# Nanobody swaps at an acidic patch on a Eubacteriales transcriptional repressor

A glutamate on one strand of the target, a transcriptional repressor from Eubacteriales, faces a pair of arginines from the starting nanobody (VHH). Around it lie a second glutamate on a helix, a histidine-bearing loop and a cysteine with an accessible backbone.

Target sequence: MNGKISRQGRQVLAVLSERRVHLTAEEIVRLLPDVGQATVYRSLEQLERLGQIRKLNLGKRSAYYEYARENHMHFVCDRCHEVIDVACDVTGVAREAGALFGHRVDRVEVTAGGLCAACIAQEQKEQQ

Starting nanobody: QVQLVESGGGLVQPGGSLRLSCAASGFTLRFRTMGWFRQDPGKEREFVAALRWRYDIIAYADSVKGRFTISRDNAKNTLYLQMNNPKPEDTAVYYCARAKAGPLQFEPEDYEYWGQGTQVTVSS

Predicted complex (target, then binder):
Amino acid sequence: MNGKISRQGRQVLAVLSERRVHLTAEEIVRLLPDVGQATVYRSLEQLERLGQIRKLNLGKRSAYYEYARENHMHFVCDRCHEVIDVACDVTGVAREAGALFGHRVDRVEVTAGGLCAACIAQEQKEQQ
Amino acid sequence: QVQLVESGGGLVQPGGSLRLSCAASGFTLRFRTMGWFRQDPGKEREFVAALRWRYDIIAYADSVKGRFTISRDNAKNTLYLQMNNPKPEDTAVYYCARAKAGPLQFEPEDYEYWGQGTQVTVSS
């Protein structure tokens, strides 16, 4: 870890690891004014390659980034594009994916999509 | 009915302070970015500050960094802009707005609800 991640890369990692957040690259740039924009993007690519963060291509506009954690899935709202973590043991999905033909499963991501409760309520108000 | 209402504008001396408020009713702000914009007559609305409500993540325009502070009060469903050390060039109508989405947004077209504005005048 220490030999592969610069001080500025560790700053990027800390933004994602200290809280449960789902941030765009631009938001991370804004949170780190002392780190150049190009350095933030390179750091995100390196951290993803190292498996320390995940890139989530869940919205129309920009990818979200999160700290890599086990045993959760995502709910993604189609209207507001917020990402909600749902605690979930996904290891059963990995076993099923590998069992039929002997595949080696190196990663599993589970996503549910739809409309969050807040957006449902807002649509009901807009229809009244 | 959804509504954003700004208040707290007025005349302020250079080097003084002023606090703007934006009260929201009729919708939740939890999954949205809120923003402050300002506008001179005949010009486009200019980004001032934004806050992603869920995570309390904040961005400022370069022209106001270190002088203005955006904040929120969850219990009152209210956004604030504390304006310290205002300059004559900060004179404008200030608007509160709610973005279409949760992540930070910086352009007026990314915002879907707007208040009516409150005038801030910094004497020269």
């Amino acid at each position: 870890m220490n030999g592969k991640i610069s001080r500025q890369g560790r700053q990027v990692l800390a933004v994602l690891s200290e809280r449960r957040v789902h941030l765009t690259a631009e938001e991370i740039v804004r949170l780190l004014p002392d780190v150049g924009q190009a350095t933030v993007y390179r750091s995100l690519e390196q951290l993803e390659r190292l498996g320390q963060i995940r890139k989530l291509n869940l919205g129309k506009r920009s990818a979200y980034y999160e700290y890599a954690r086990e045993n959760h899935m995502h709910f993604v709202c189609d209207r507001c594009h917020e990402v909600i973590d749902v605690a979930c043991d996904v290891t059963g999905v990995a076993r099923e994916a590998g069992a039929l033909f002997g595949h080696r499963v190196d990663r599993v991501e589970v996503t549910a999509g739809g409309l969050c409760a807040a957006c449902i309520a807002q649509e009901q108000k807009e229809q009244q | 009915q959804v509504q954003l209402v700004e208040s707290g504008g007025g005349l302020v001396q250079p080097g003084g302070s002023l606090r703007l408020s934006c009260a929201a009713s009729g919708f939740t702000l939890r999954f949205r970015t809120m923003g402050w914009f300002r506008q001179d007559p005949g010009k486009e609305r200019e980004f001032v500050a934004a806050l992603r409500w869920r995570y309390d993540i904040i961005a400022y325009a370069d022209s106001v960094k270190g002088r203005f502070t955006i904040s929120r009060d969850n219990a009152k469903n209210t956004l604030y802009l504390q304006m310290n050390n205002p300059k004559p060039e900060d004179t404008a109508v200030y608007y509160c707005a709610r973005a279409k989405a949760g992540p930070l947004q910086f352009e007026p077209e990314d915002y879907e609800y707007w208040g009516q504005g409150t005038q801030v005048t910094v004497s020269s």

Numbering runs sequentially along each chain rather than by an antibody scheme. All structures and binding effects here are computed, not measured. Each round makes swaps in the parent, the best design so far, and is compared with it.

## CDR1 and the CDR3 loop

Round 1 combines R30S and F106L. The nanobody's R30, in CDR1, has no steady contact, while F106 in CDR3 packs against target E26 and R30. Predicted affinity following these swaps turns out higher, and the variant becomes the parent. S30 also stays clear of the target, and L106 only grazes target R30. Elsewhere, binder F27, F31 and I57 gain packing against target Q122, C80 and E27, respectively. The gain may come from this resettling, but neither swap can be credited alone.

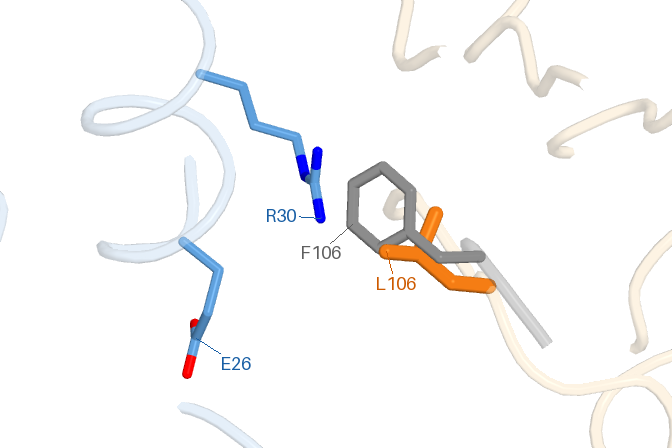
F106L beside target E26 and R30, with the old side chain gray, the new one orange and target residues blue. Dashes in these pictures mark polar contacts in a single prediction; the discussion ignores those that don't recur across predictions.

Round 2 pairs F31N with P103N. Binder F31 lies against target C80, E82, I84 and C116, and P103 in CDR3 against T24 and Y64. What the pair produces is much weaker predicted binding, so the parent stays. No reliable pose emerges. Replacing nonpolar rings with polar amides plausibly costs packing at either site.

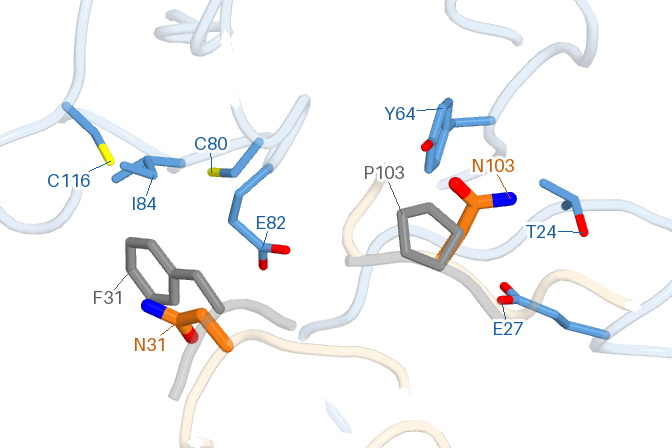
F31N and P103N among target T24, Y64, C80, E82, I84 and C116.

Round 3 makes G26D and R32Y in CDR1. G26 brushes target Q122 and K125, and R32 packs against C80 near the like-charged R79. Evaluated for their effect on predicted binding, the swaps are unfavorable and are dropped. D26 skims Q122, and Y32 keeps the C80 contact without the charge repulsion. Binder F31 gains target A118, while F27 loses Q122. These shifts do not clearly explain the decline.

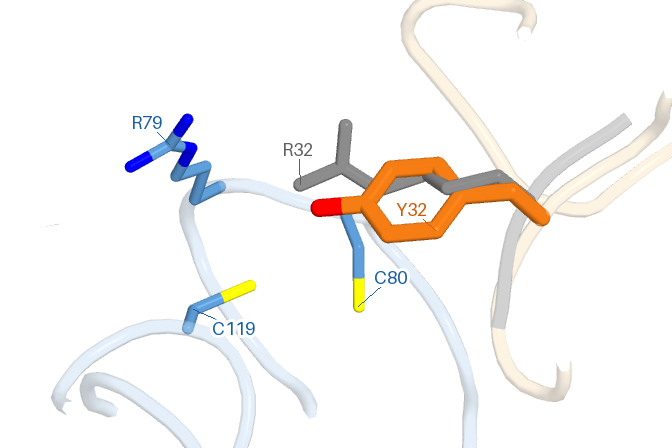
R32Y near target R79, C80 and C119.

## CDR2 and the middle of CDR3

Round 4 makes W53P, at a CDR2 position with no lasting target contact. What this swap does is boost predicted binding, and it is carried forward. P53 makes no steady contact either. However, binder V2 now packs against target E126, and the G26 backbone hydrogen-bonds to Q122. F31 trades target C80 and E82 for A118, and F27 leaves Q122. Proline restricts backbone rotation, so it may help by shaping the loop between binder R52 and R54.

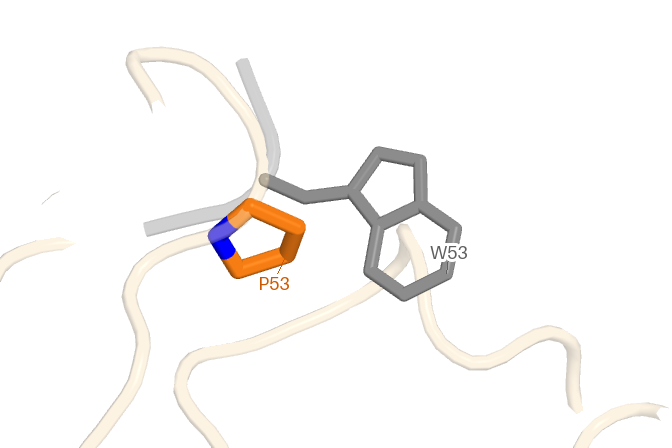
W53P, with no target residue close enough to be drawn.

Round 5 joins R98Q and P103G in CDR3. R98 forms a salt bridge with target E126 and sits near R79, while P103 rests on Y64 and H81. Computed affinity following the swaps turns out far lower, and the parent is kept. The variant cannot be placed with confidence. Glutamine gives up the charge, and glycine probably both loosens the loop and removes packing surface.

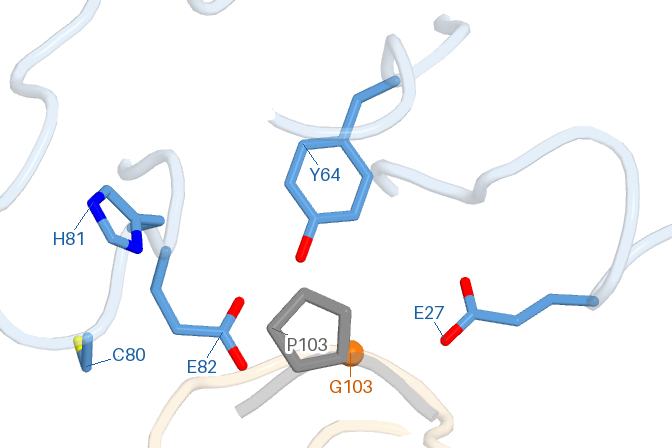
P103G near target Y64, C80, H81 and E82.

Round 6 makes Y55G and A59D in CDR2. Y55 packs against target V21 and L23 and hydrogen-bonds through its backbone to R19, while A59 lies against target R30. The swaps produce much weaker modelled binding and are discarded. No dependable pose remains. Losing the ring that covers valine and leucine is a likely cost, though the aspartate may also contribute.

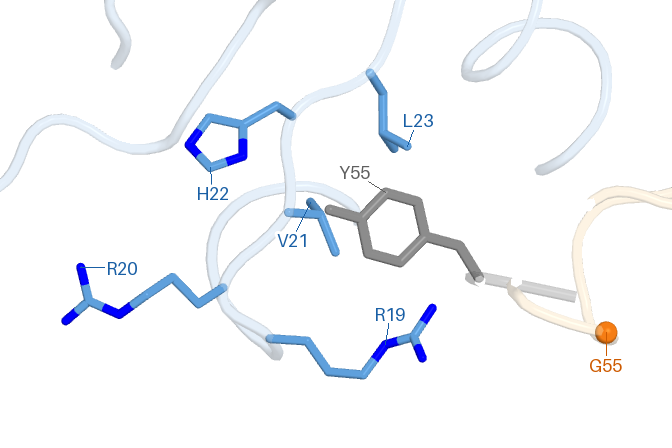
Y55G, laid onto the parent's pose, beside the target loop from R19 to L23.

Round 7 tests Y55F alone, removing only the hydroxyl from the ring that meets target V21 and L23. The predicted effect on binding is unfavorable, so tyrosine stays. F55 keeps the packing but loses the backbone hydrogen bond to target R19. Since that bond does not use the hydroxyl, the hydroxyl may help indirectly by seating the residue against the loop.

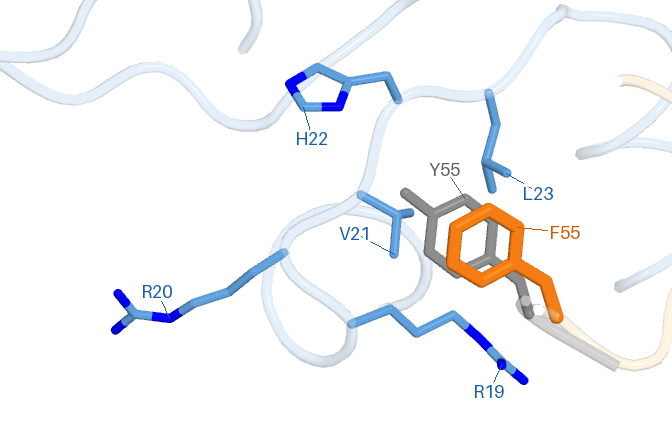
Y55F beside target R19, V21, H22 and L23.

Round 8 combines G102I and L104R in CDR3. G102 hydrogen-bonds backbone to backbone with target C80, and L104 packs against E27 and bonds to it through its own backbone. These swaps sharply reduce predicted binding and are not kept. The pose becomes uncertain. Isoleucine may crowd the close backbone approach, and arginine, although opposite in charge to E27, does not rescue the pair.

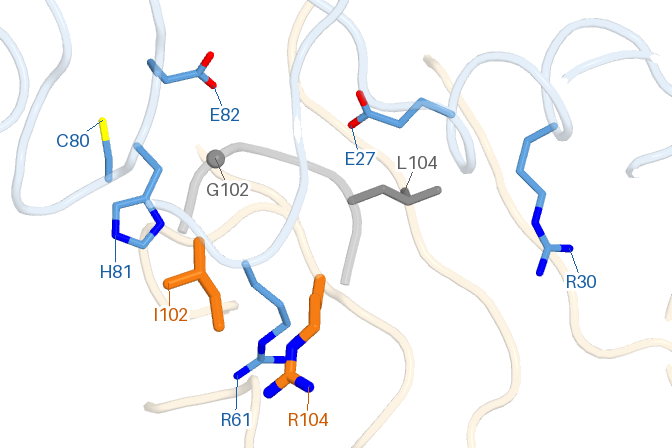
G102I and L104R, laid onto the parent's pose, near target E27, R30, R61 and C80.

Round 9 pairs Y55R with G102Q, changing the binder's ring on target V21 and L23 and its glycine at C80. Predicted affinity turns out far lower, leaving the parent in place. No trustworthy pose is found. Arginine probably suits the nonpolar patch poorly, especially with target R19 and R20 nearby, and glutamine adds bulk where the backbones meet.

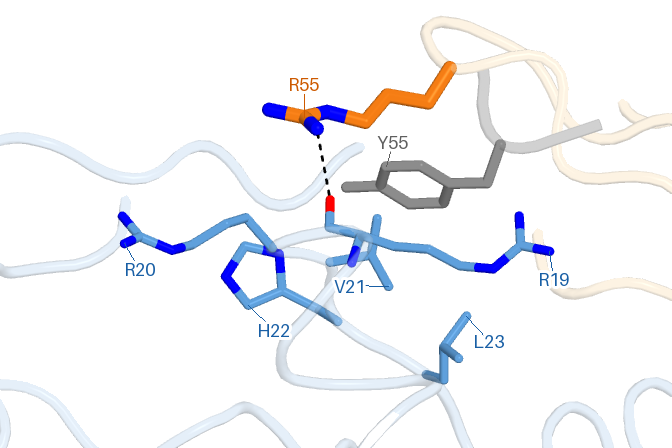
Y55R against the target loop from R19 to L23.

Round 10 makes R98S and L104N, at the binder's salt bridge to target E126 and its packing against E27. What they produce is much weaker computed binding, and both are dropped. The complex has no well-defined pose. Serine cannot supply the charge, and asparagine offers less nonpolar surface than leucine, so either could be responsible.

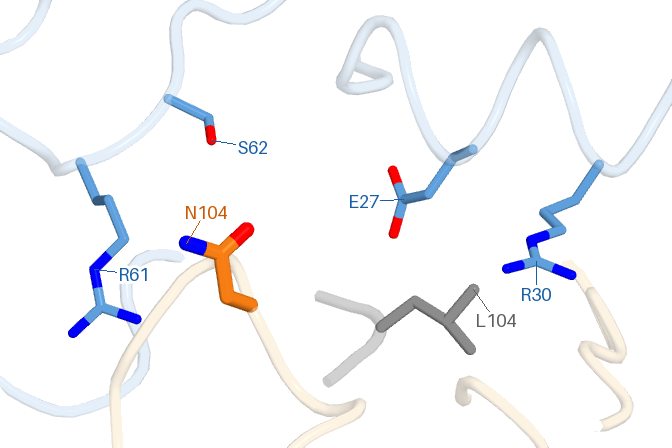
L104N, laid onto the parent's pose, near target E27, R30, R61 and S62.

## The helix face and the glutamates

Round 11 combines I58T in CDR2 with L106F, which restores the starting residue. I58 only grazes target R30, and L106 lightly meets E26 and R30. Evaluated for predicted binding, the pair is favorable and yields the new parent. T58 has no steady contact, while F106 packs against target R30. Binder R52 hydrogen-bonds to the backbone of target H22, and Y55 packs against and hydrogen-bonds to that histidine. Binder R32 and R98 no longer sit close to target R79, although P103 loses H81.

Better seating at H22 and less repulsion could explain the gain. Position 106 has now changed in both directions within improved pairs, so neither residue is shown to be superior there.

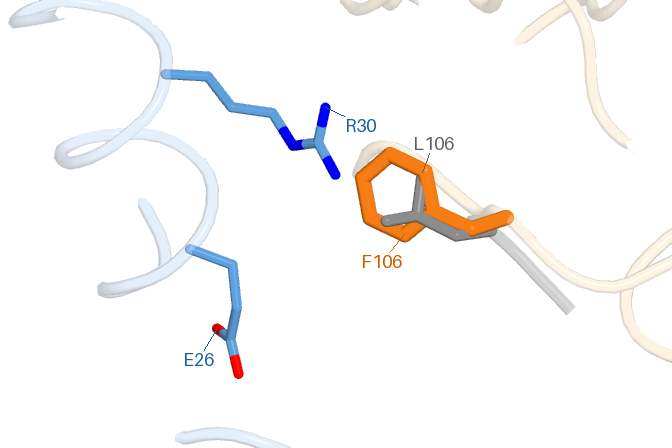
L106F beside target E26 and R30.

Round 12 makes R54Y and P103V. Binder R54 packs against target E82 and forms a salt bridge with it, and P103 rests on Y64. The swaps greatly reduce modelled binding and are set aside. No confident placement results. Tyrosine cannot replace the charge pairing, and valine, though nonpolar, lacks proline's hold on the backbone.

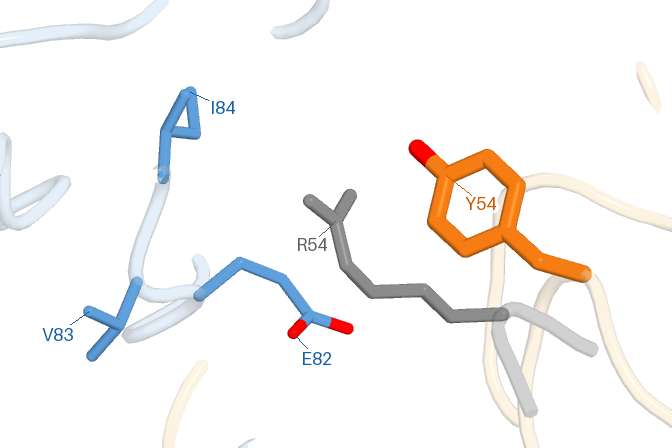
R54Y, laid onto the parent's pose, near target E82, V83 and I84.

Round 13 tests R52S alone. This CDR2 arginine forms salt bridges with target E27 and E82, packs against E27 and hydrogen-bonds to the H22 backbone. Predicted affinity following the swap turns out far lower, so R52 is retained. The variant has no reliable pose. Serine is presumably too short to link these parts of the target, and it leaves the glutamates without a shared counter-charge.

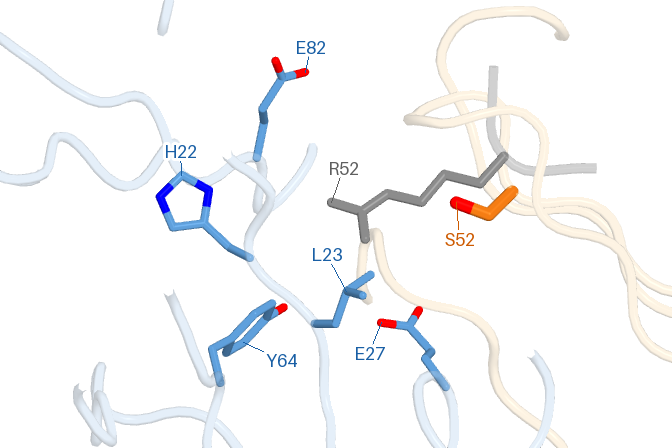
R52S among target H22, L23, E27, Y64 and E82.

Round 14 joins I57L and L104E. Binder I57 in CDR2 packs against target L31, and L104 lies against E27 with its backbone bonded to it. The result is much weaker predicted binding, and the parent stands. No convincing pose forms. Glutamate could repel E27, but pairs containing arginine or asparagine here also fare badly, so lost nonpolar packing is the more general explanation. I57L is not tested separately.

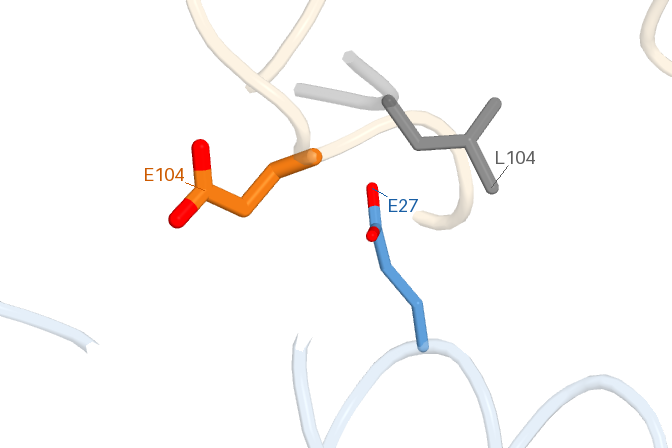
L104E beside target E27.

Round 15 makes R98N and A101G in CDR3. R98 holds the salt bridge to target E126, and A101 brushes C80 and H81. The computed effect on binding is unfavorable, and neither swap is kept. N98 has no steady contact, while G101 brushes the same residues as before. Binder G26 loses its bond to target Q122, F31 leaves C119, and R32 again nears R79. New packing of binder F27 on Q122 and P103 on T24 apparently fails to compensate. The lost salt bridge probably matters, but a pose survives without it.

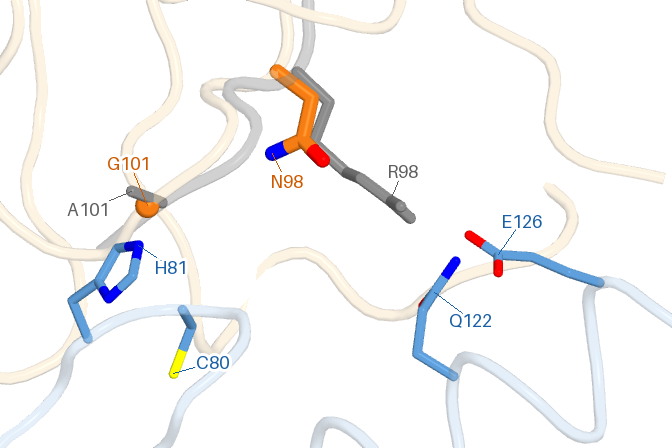
A101G and R98N with target C80, H81, Q122 and E126.

Round 16 pairs R54Y with G102A, at the binder's salt bridge to target E82 and its backbone bond to C80. What these swaps do is sharply reduce predicted binding, so the parent is unchanged. The pose is again unresolved. Even a methyl group may be too much at position 102, but the lost charge at 54 could equally account for the result.

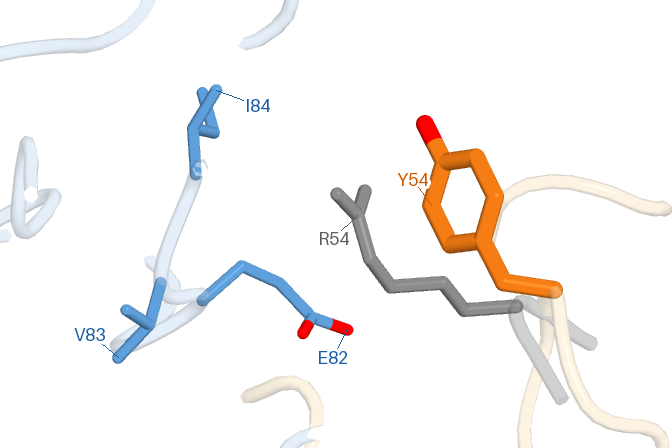
R54Y, laid onto the parent's pose, beside target E82, V83 and I84.

Round 17 combines R52F and R98T. Binder R52 links target H22, E27 and E82, and R98 pairs with E126. Modelled affinity turns out far lower, and the swaps are rejected. No dependable pose is obtained. Together with R52S, this suggests that position 52 needs charge and hydrogen-bond donors, which bulk cannot replace, although R98T may share the blame.

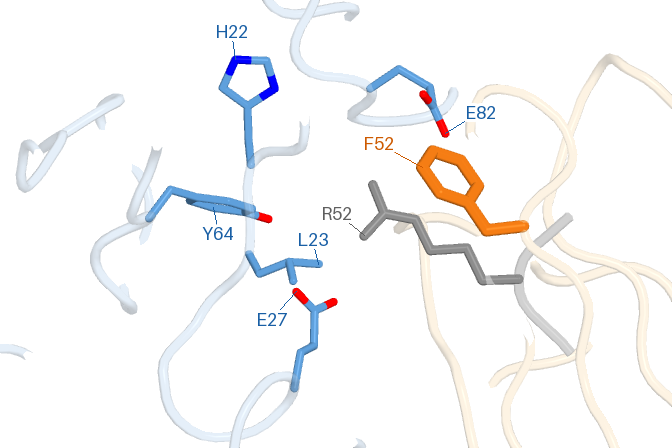
R52F among target H22, L23, E27, Y64 and E82.

## What the target asks of a binder

The best design is the round 11 variant, which differs from the start by R30S, W53P and I58T. Its predicted binding is far better than the start's, with moderate confidence in the interface. None of these new side chains steadily touches the target, so any benefit from them is probably indirect.

Final nanobody: QVQLVESGGGLVQPGGSLRLSCAASGFTLSFRTMGWFRQDPGKEREFVAALRPRYDITAYADSVKGRFTISRDNAKNTLYLQMNNPKPEDTAVYYCARAKAGPLQFEPEDYEYWGQGTQVTVSS

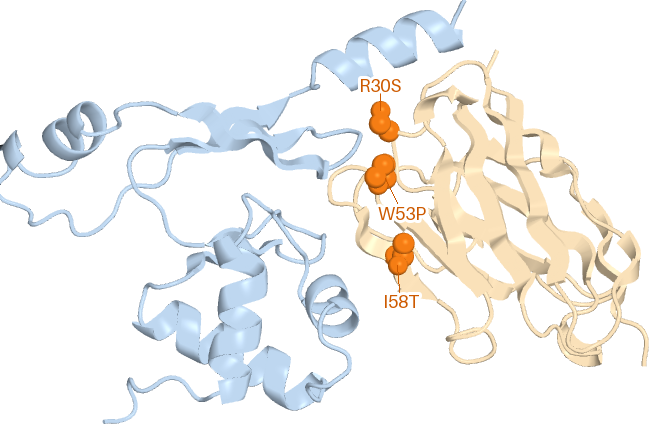
The final complex, with the target pale blue, the binder pale orange and side chains that differ from the start as orange spheres.

The predictions favor a long, positive side chain at binder position 52, reaching target E27, E82 and the H22 backbone. They also favor tyrosine at 55 against the target's R19 to L23 loop, and proline over tryptophan at 53. Single swaps support each of these preferences.

Paired swaps give less certain support for binder arginines at 54 and 98, facing target E82 and E126, and for phenylalanine at 31 against A118, C119 and Q122. They likewise point to keeping G102, P103 and L104 in CDR3, which meet target C80, Y64 and E27. The changes to avoid, on these predictions, are neutralizing the arginines that face glutamates, adding a side chain at 102, and replacing the binder's nonpolar contacts with polar or charged groups.